# Fitting a minibinder to Catovirus uridine kinase

A tyrosine near the C-terminus of Catovirus uridine kinase meets both helices of the 70-residue minibinder studied here. The site around it combines a hydrophobic patch with several acidic side chains.

Target sequence: MNIVEAYIKFKNKLIIIISGISGSGKTELSKNISKLLDLKLINLNKYCRKDYNKTIKLQGNTEVINWDSDDVYDWDKFNKDVNDNYKNGVVLTGVSFPRDKINFTPDYHIQIKLSKQNLLKKRSEILDELEDNCSGTSENKIDKNLEYTLFNQVTYPYYLNLTNNSDITKFLNANEYINLSNDEYNEKLYDEAFDYLMKQISKAVYSQ

Starting binder: GKSIKDMSPEERRAYVKEKAKNFYENFQREKAERFGGGKSSMEERREFYRAYFKELVPIIERLREILKDA

A model of the two together, with the target as the first chain:
């Protein structure tokens, strides 16, 4: 029996959230933690509503689909799947887990933090080699000025609200790693997440 | 040294906190020795961390017993 199994035996619950903006490394980190702890991984991007089409008007009267919104997800389905799995332990990953949308409280919520400048860099890289979140396939030609306007008016404010609207227990400052190779970046995040979880889970078990 | 059985509850909490801190610091030193000099795979890191999780269990169980004696 390992320490994670002991935690679940005493608490009958383990919910670990790993969050961050798309391209922050949250998906790779969550896969590594899920493999490390031998826990099921649930990715929020599997719960995108197929009928989502809400728009937002930018300066200059241009309308675009607002993918930076909690309304893009089927929260009822997500919450049900989490509730079916949390007693055996689960790792959740996604961009947002706001208190008013989820019906559970995480044991640990790790968020990858980036500065505005590094968020803008990561968003530009995503647009070049996109991992599909909820955006779907798009052949829209996006004016680079429109991308910057969207980031300032929608994307960055949404990202700032994640801290205020979520029960986050640990921030990983990824800015120090932004210039490392992708492998080294992911290694640093993994080391920090492991160190945090090892310390917290151990303390919770021996304090029982 | 003073026997654990002779410790007050407060002394036992302080003892457990110090032992947990020492295990954490020793782990950080071992990690730095193993991985601080260069390239490693994520699989190597995962194996090191899993081994540590297993080695930690008897230590944590002992610390829990010390605190539970009340």
């Amino acid at each position: 029996m390992n320490i994670v199994e002991a935690y679940i035996k005493f608490k009958n619950k383990l919910i670990i959230i790993i969050s961050g903006i798309s391209g922050s490394g949250k998906t790779e980190l969550s896969k590594n933690i899920s493999k490390l702890l031998d826990l099921k991984l649930i990715n929020l991007n599997k719960y995108c509503r197929k009928d989502y089409n809400k728009t937002i008007k930018l300066q200059g009267n241009t309308e675009v689909i607002n993918w930076d919104s909690d309304d893009v997800y089927d929260w009822d389905k997500f919450n049900k799947d989490v509730n079916d799995n949390y007693k055996n332990g689960v790792v959740l990953t996604g961009v947002s887990f706001p208190r008013d949308k989820i019906n559970f409280t995480p044991d640990y919520h790790i968020q990858i933090k980036l500065s505005k400048q590094n968020l803008l860099k990561k968003r530009s890289e995503i647009l070049d080699e996109l991992e599909d979140n909820c955006s779907g396939t798009s052949e829209n030609k996006i004016d680079k000025n429109l991308e910057y306007t969207l980031f300032n008016q929608v994307t960055y404010p949404y990202y700032l609200n994640l801290t205020n609207n979520s029960d986050i227990t640990k921030f990983l400052n990824a800015n120090e790693y932004i210039n490392l190779s992708n492998d080294e970046y992911n290694e640093k995040l993994y080391d920090e997440a492991f160190d945090y979880l090892m310390k917290q889970i151990s303390k919770a078990v021996y304090s029982q | 040294g003073k026997s654990i059985k002779d410790m007050s509850p407060e002394e036992r909490r302080a003892y457990v906190k110090e032992k947990a801190k020492n295990f954490y610091e020793n782990f950080q030193r071992e990690k730095a020795e193993r991985f601080g000099g260069g390239k490693s795979s994520m699989e190597e890191r995962r194996e090191f961390y899993r081994a540590y999780f297993k080695e930690l269990v008897p230590i944590i169980e002992r610390l829990r017993e010390i605190l539970k004696d009340a």

All structures and binding outcomes here are computer predictions, not measurements. Each trial makes a substitution in the template, the best design so far, and is compared with it. Only improvements are carried forward.

## Trial 1: F27Y

What does F27Y, in binder helix 1, do to binding?

Prediction: The variant is predicted to bind more weakly. F27 rests against target F194 and M198. The variant cannot be placed reliably, but a hydroxyl may be unwelcome among these nonpolar neighbours.

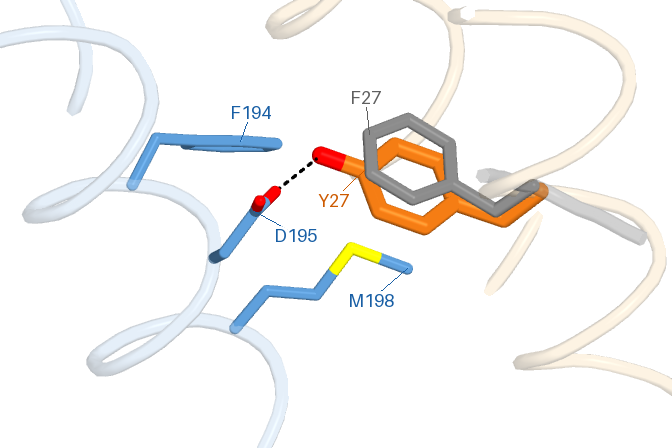
F27Y, with the old side chain gray, the new one orange, and target F194, D195 and M198 blue. Throughout, dashed lines are the polar contacts of just the one model drawn; the description keeps to bonds found in a majority of the models.

## Trial 2: R50V

How does R50V, in binder helix 2, fare?

Prediction: Much weaker binding is expected. R50 hydrogen-bonds to the backbone of target K35 and L36. No dependable structure emerges, though valine's inability to make those side-chain bonds is a likely cause.

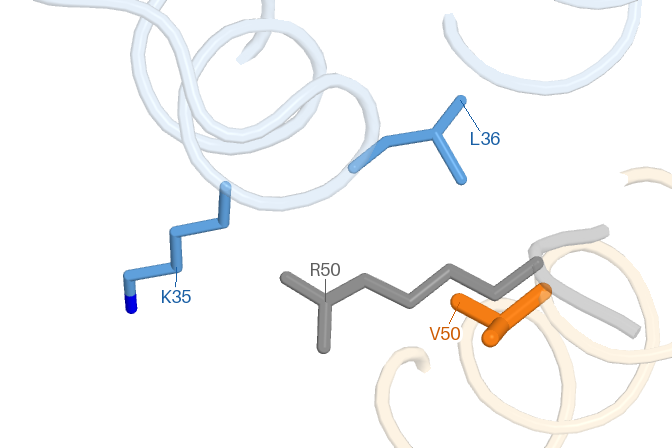
R50V beside target K35 and L36.

## Trial 3: R64Q

What follows from R64Q, late in helix 2?

Prediction: This design is predicted to bind more weakly. R64 lies against target F10 and Y206, the tyrosine that meets both helices. Glutamine's placement is uncertain; being shorter and neutral, it may suit these rings less well.

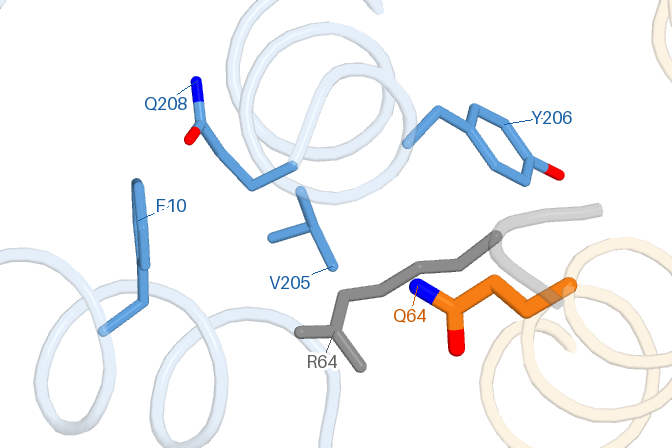
R64Q with target F10, V205, Y206 and Q208.

## Trial 4: Y52I

Does Y52I, in helix 2, help or hurt?

Prediction: It is predicted to bind more tightly, and Y52I joins the template. Y52 touches target M198, whereas I52 meets target F194, and binder R45 gains packing against target D191. A compact hydrophobic side chain may let the helix settle better.

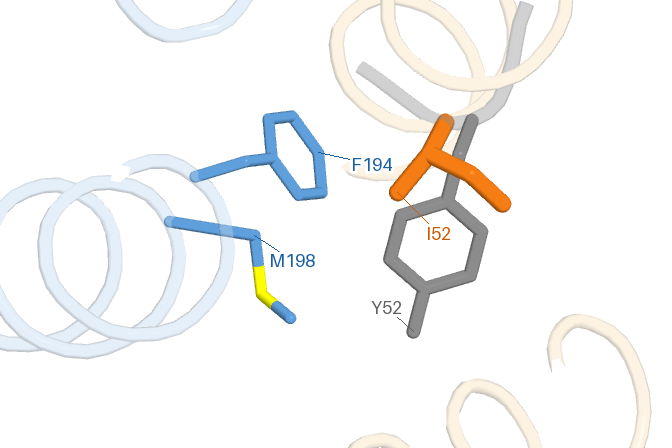
Y52I near target F194 and M198.

## Trial 5: R45Q

How does binding respond to R45Q in helix 2?

Prediction: Modelled binding weakens sharply. R45 packs against target E187, Y190 and D191 and forms salt bridges with both acids, while Q45 only grazes E187 and Y190. Binder K31 gains a bridge to target D191, and binder R64 reaches target Q208, but these apparently cannot replace the arginine's interactions.

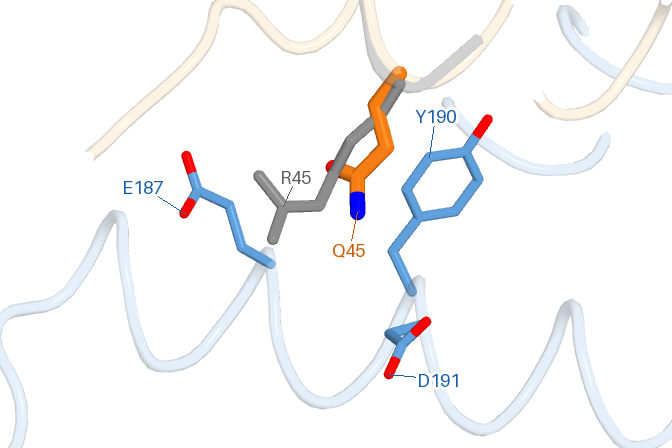
R45Q with target E187, Y190 and D191.

## Trial 6: K54P

What is the effect of K54P, midway along helix 2?

Prediction: The design is predicted to bind far more weakly. K54 hardly reaches target M1 and N2, so its contacts do not explain this, and the variant's pose is unresolved. Proline lacks a backbone NH and probably disrupts the helix.

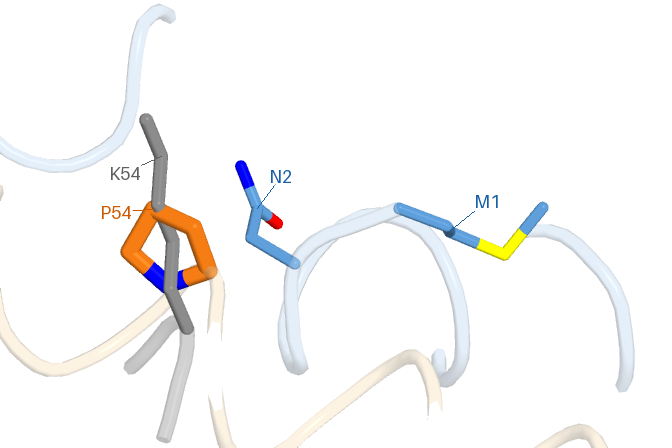
K54P near target M1 and N2.

## Trial 7: M42L

Where does M42L, early in helix 2, leave binding?

Prediction: Predicted binding is much weaker. M42 nestles against target N32, E187 and Y190. The variant yields no trustworthy arrangement; perhaps branched leucine cannot fit where slender, flexible methionine does.

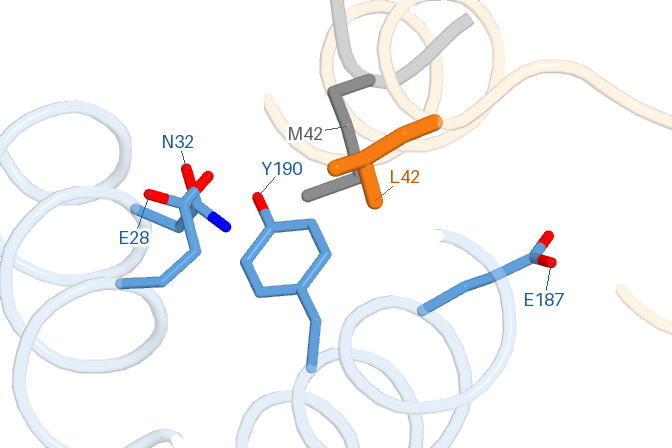
M42L among target E28, N32, E187 and Y190.

## Trial 8: L56V

What happens with L56V in helix 2?

Prediction: The variant is expected to bind far more weakly. L56 spans target I3 and M198, but valine reaches only I3. Binder R64 and L67 also lose target Y206, and binder Y49 loses target L36, suggesting that leucine's length helps seat the whole helix.

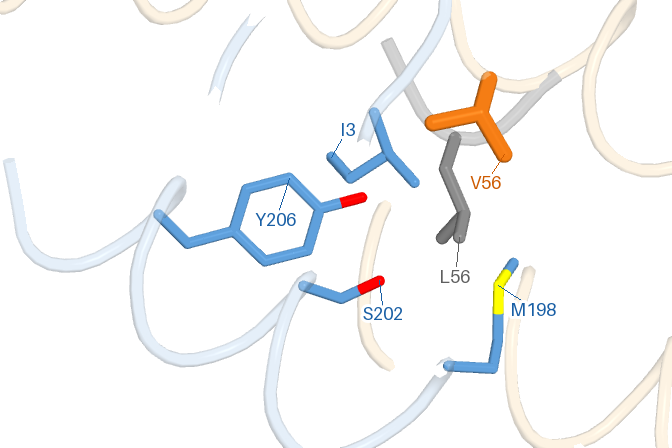
L56V with target I3, M198, S202 and Y206.

## Trial 9: F53Y

How does F53Y, in helix 2, compare with the template?

Prediction: It is predicted to bind much more weakly. F53 sits among target I3, V4, L36, L37, F194 and M198. Tyrosine hydrogen-bonds to target N2 and the L37 backbone, but gives up L36, F194 and a backbone bond to I3.

The binder shifts, gaining helix 1 contacts while its K31 loses a salt bridge to target D195. Satisfying the hydroxyl seems to pull the ring out of position.

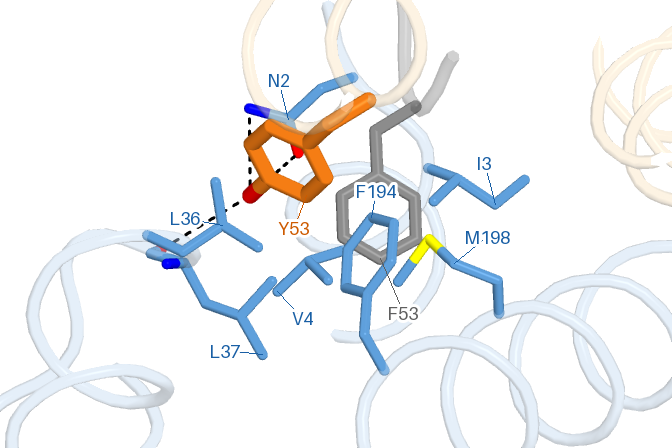
F53Y amid target N2, I3, V4, L36, L37, F194 and M198.

## Trial 10: V16F

What does V16F do in helix 1?

Prediction: Computed binding becomes far weaker. V16 touches target Y206, whereas phenylalanine finds no lasting partner. Binder Y24 gains a hydrogen bond to target S202, but those from binder Q28 and F53 to target D195 and I3 disappear. The ring may be too bulky here.

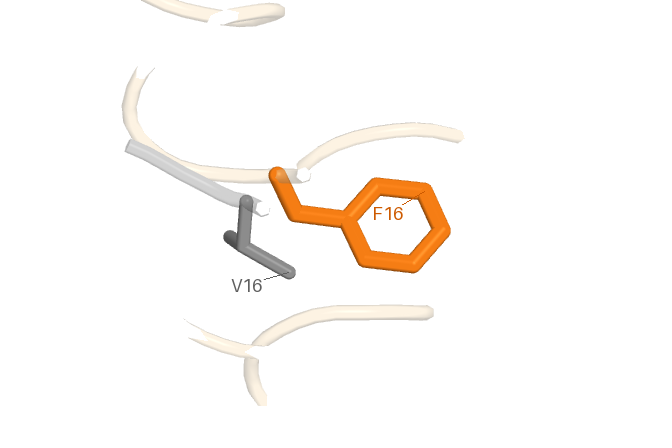
V16F, with the old binder laid onto the new pose and no target residue near enough to draw.

## Trial 11: R45Y

Which way does R45Y move binding?

Prediction: With tyrosine, the design is predicted to bind far more weakly. Its position on the target is uncertain, but like glutamine it cannot form salt bridges with target E187 and D191. Both results point to a need for positive charge.

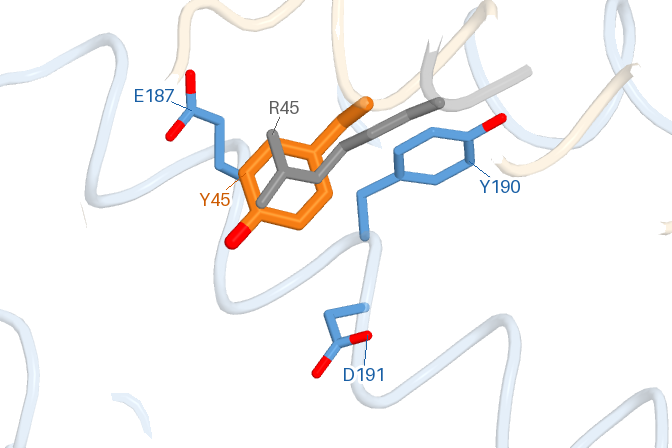
R45Y beside target E187, Y190 and D191.

## Trial 12: R64S

What comes of R64S?

Prediction: Weaker binding is predicted. In this template, R64 contacts target F10, V205 and Y206 and hydrogen-bonds to the V205 backbone. Serine merely brushes Y206, presumably lacking the reach.

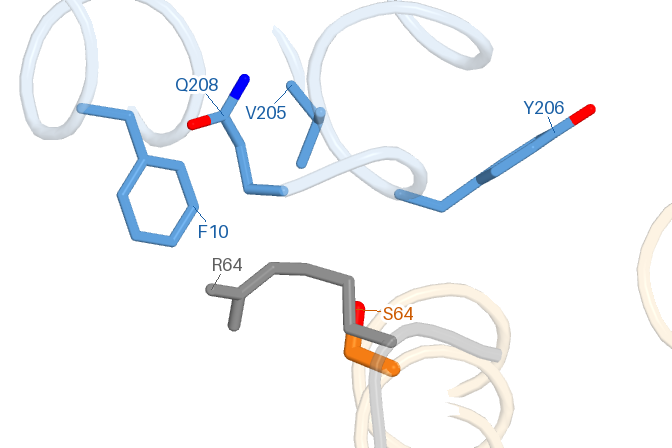
R64S near target F10, V205, Y206 and Q208.

## Trial 13: F53D

How does the design fare with F53D?

Prediction: It is expected to bind much more weakly. No reliable complex emerges, but aspartate would bring charge into the nonpolar pocket around target L36, L37 and F194. Together with F53Y, this suggests that the pocket disfavors polar groups.

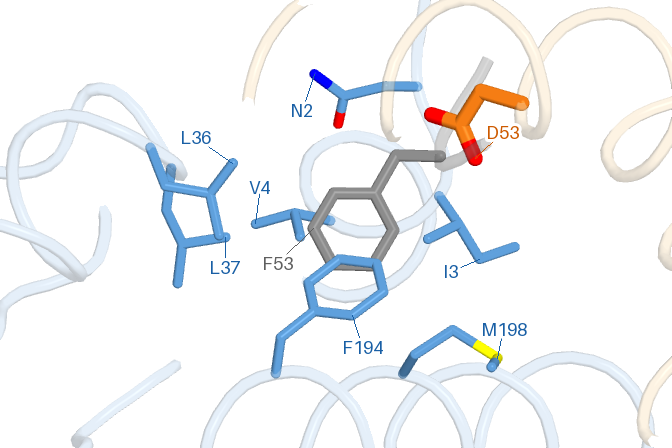
F53D, laid onto the earlier design's pose, with target N2, I3, V4, L36, L37, F194 and M198.

## Trial 14: R46H

What is the effect of R46H in helix 2?

Prediction: Tighter binding is predicted, so the template becomes Y52I+R46H. R46 leans on target K35 and L36. Histidine keeps K35, trades L36 for target N32 and Y190, and hydrogen-bonds to Y190.

Binder E43 also gains a salt bridge to target K35. These additions appear to outweigh binder Y49 leaving target L36 and binder R64 losing its bond to target V205.

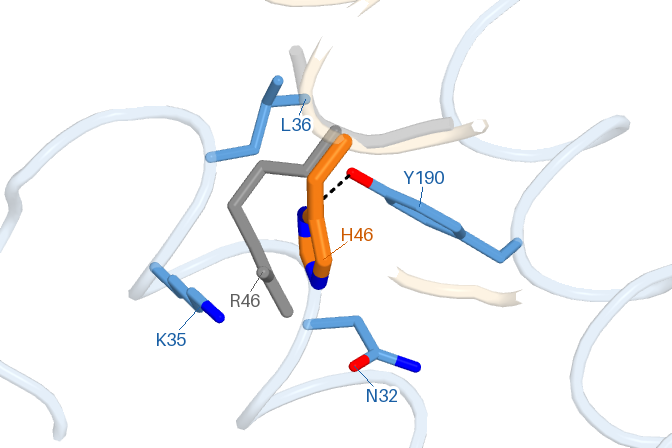
R46H with target N32, K35, L36 and Y190.

## Trial 15: R64M

Does R64M help or hurt?

Prediction: The variant is predicted to bind far more weakly. R64 now touches target F10, Y206 and Q208, and methionine retains only F10. Among other changes, binder L67 loses target Y206. Since glutamine and serine also fall short, arginine's combination of length and a flat, charged tip probably matters.

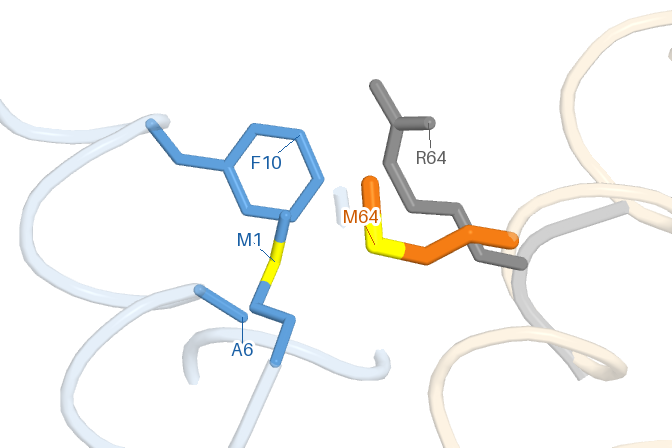
R64M, with the old binder laid onto the new pose, near target M1, A6 and F10.

## Trial 16: A20F

What follows from A20F in helix 1?

Prediction: This design is predicted to bind more tightly, and A20F is kept. Alanine touches only target Y206, while phenylalanine also covers target M198, K199, S202 and K203. Unlike position 16, this spot seems to have room for a ring to lie along the target helix.

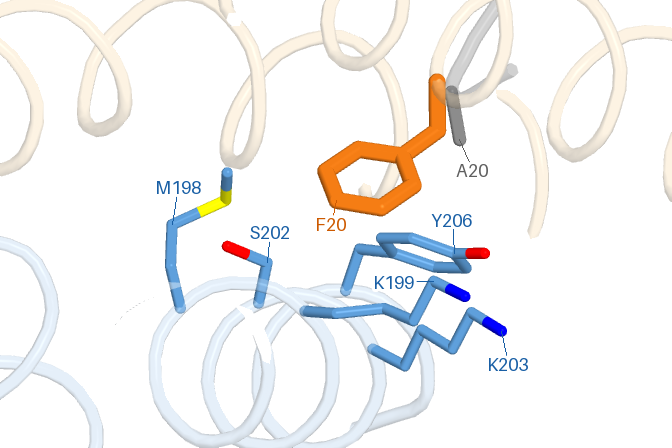
A20F against target M198, K199, S202, K203 and Y206.

## The design with Y52I+R46H+A20F

The best design overall carries Y52I+R46H+A20F and is predicted to bind far more tightly than the starting binder.

Final sequence: GKSIKDMSPEERRAYVKEKFKNFYENFQREKAERFGGGKSSMEERHEFYRAIFKELVPIIERLREILKDA

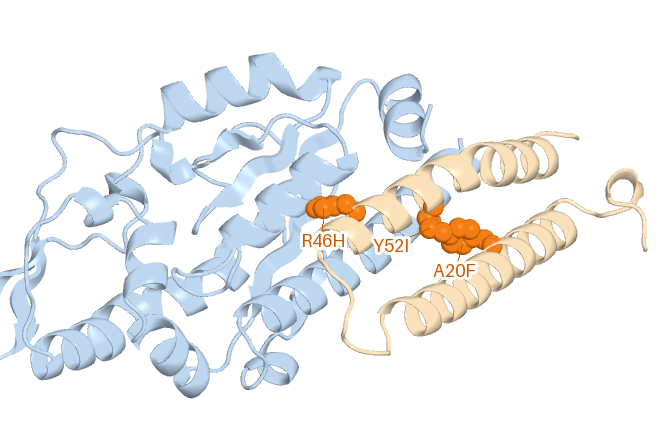
The whole complex, with the target pale blue, the binder pale orange and the Y52I+R46H+A20F side chains as orange spheres.

## What this target wants

The predictions favor a nonpolar core against target I3, F194 and M198: phenylalanine at binder positions 27 and 53, isoleucine at 52 and leucine at 56. Near target Y206, they favor a small valine at binder position 16, phenylalanine at 20 and arginine at 64.

Around that core, they favor specific polar partners. Binder R45 pairs with target E187 and D191, binder H46 bonds to target Y190, and binder R50 bonds to the backbone of target K35. Nearby, flexible methionine suits binder position 42.

Predicted binding suffers from hydroxyls or charge in the core, neutral replacements for binder R45, R50 or R64, shortening at 56, branching at 42, bulk at 16 and proline within helix 2. Even conservative substitutions can be costly, so match each side chain to the shape and chemistry it faces.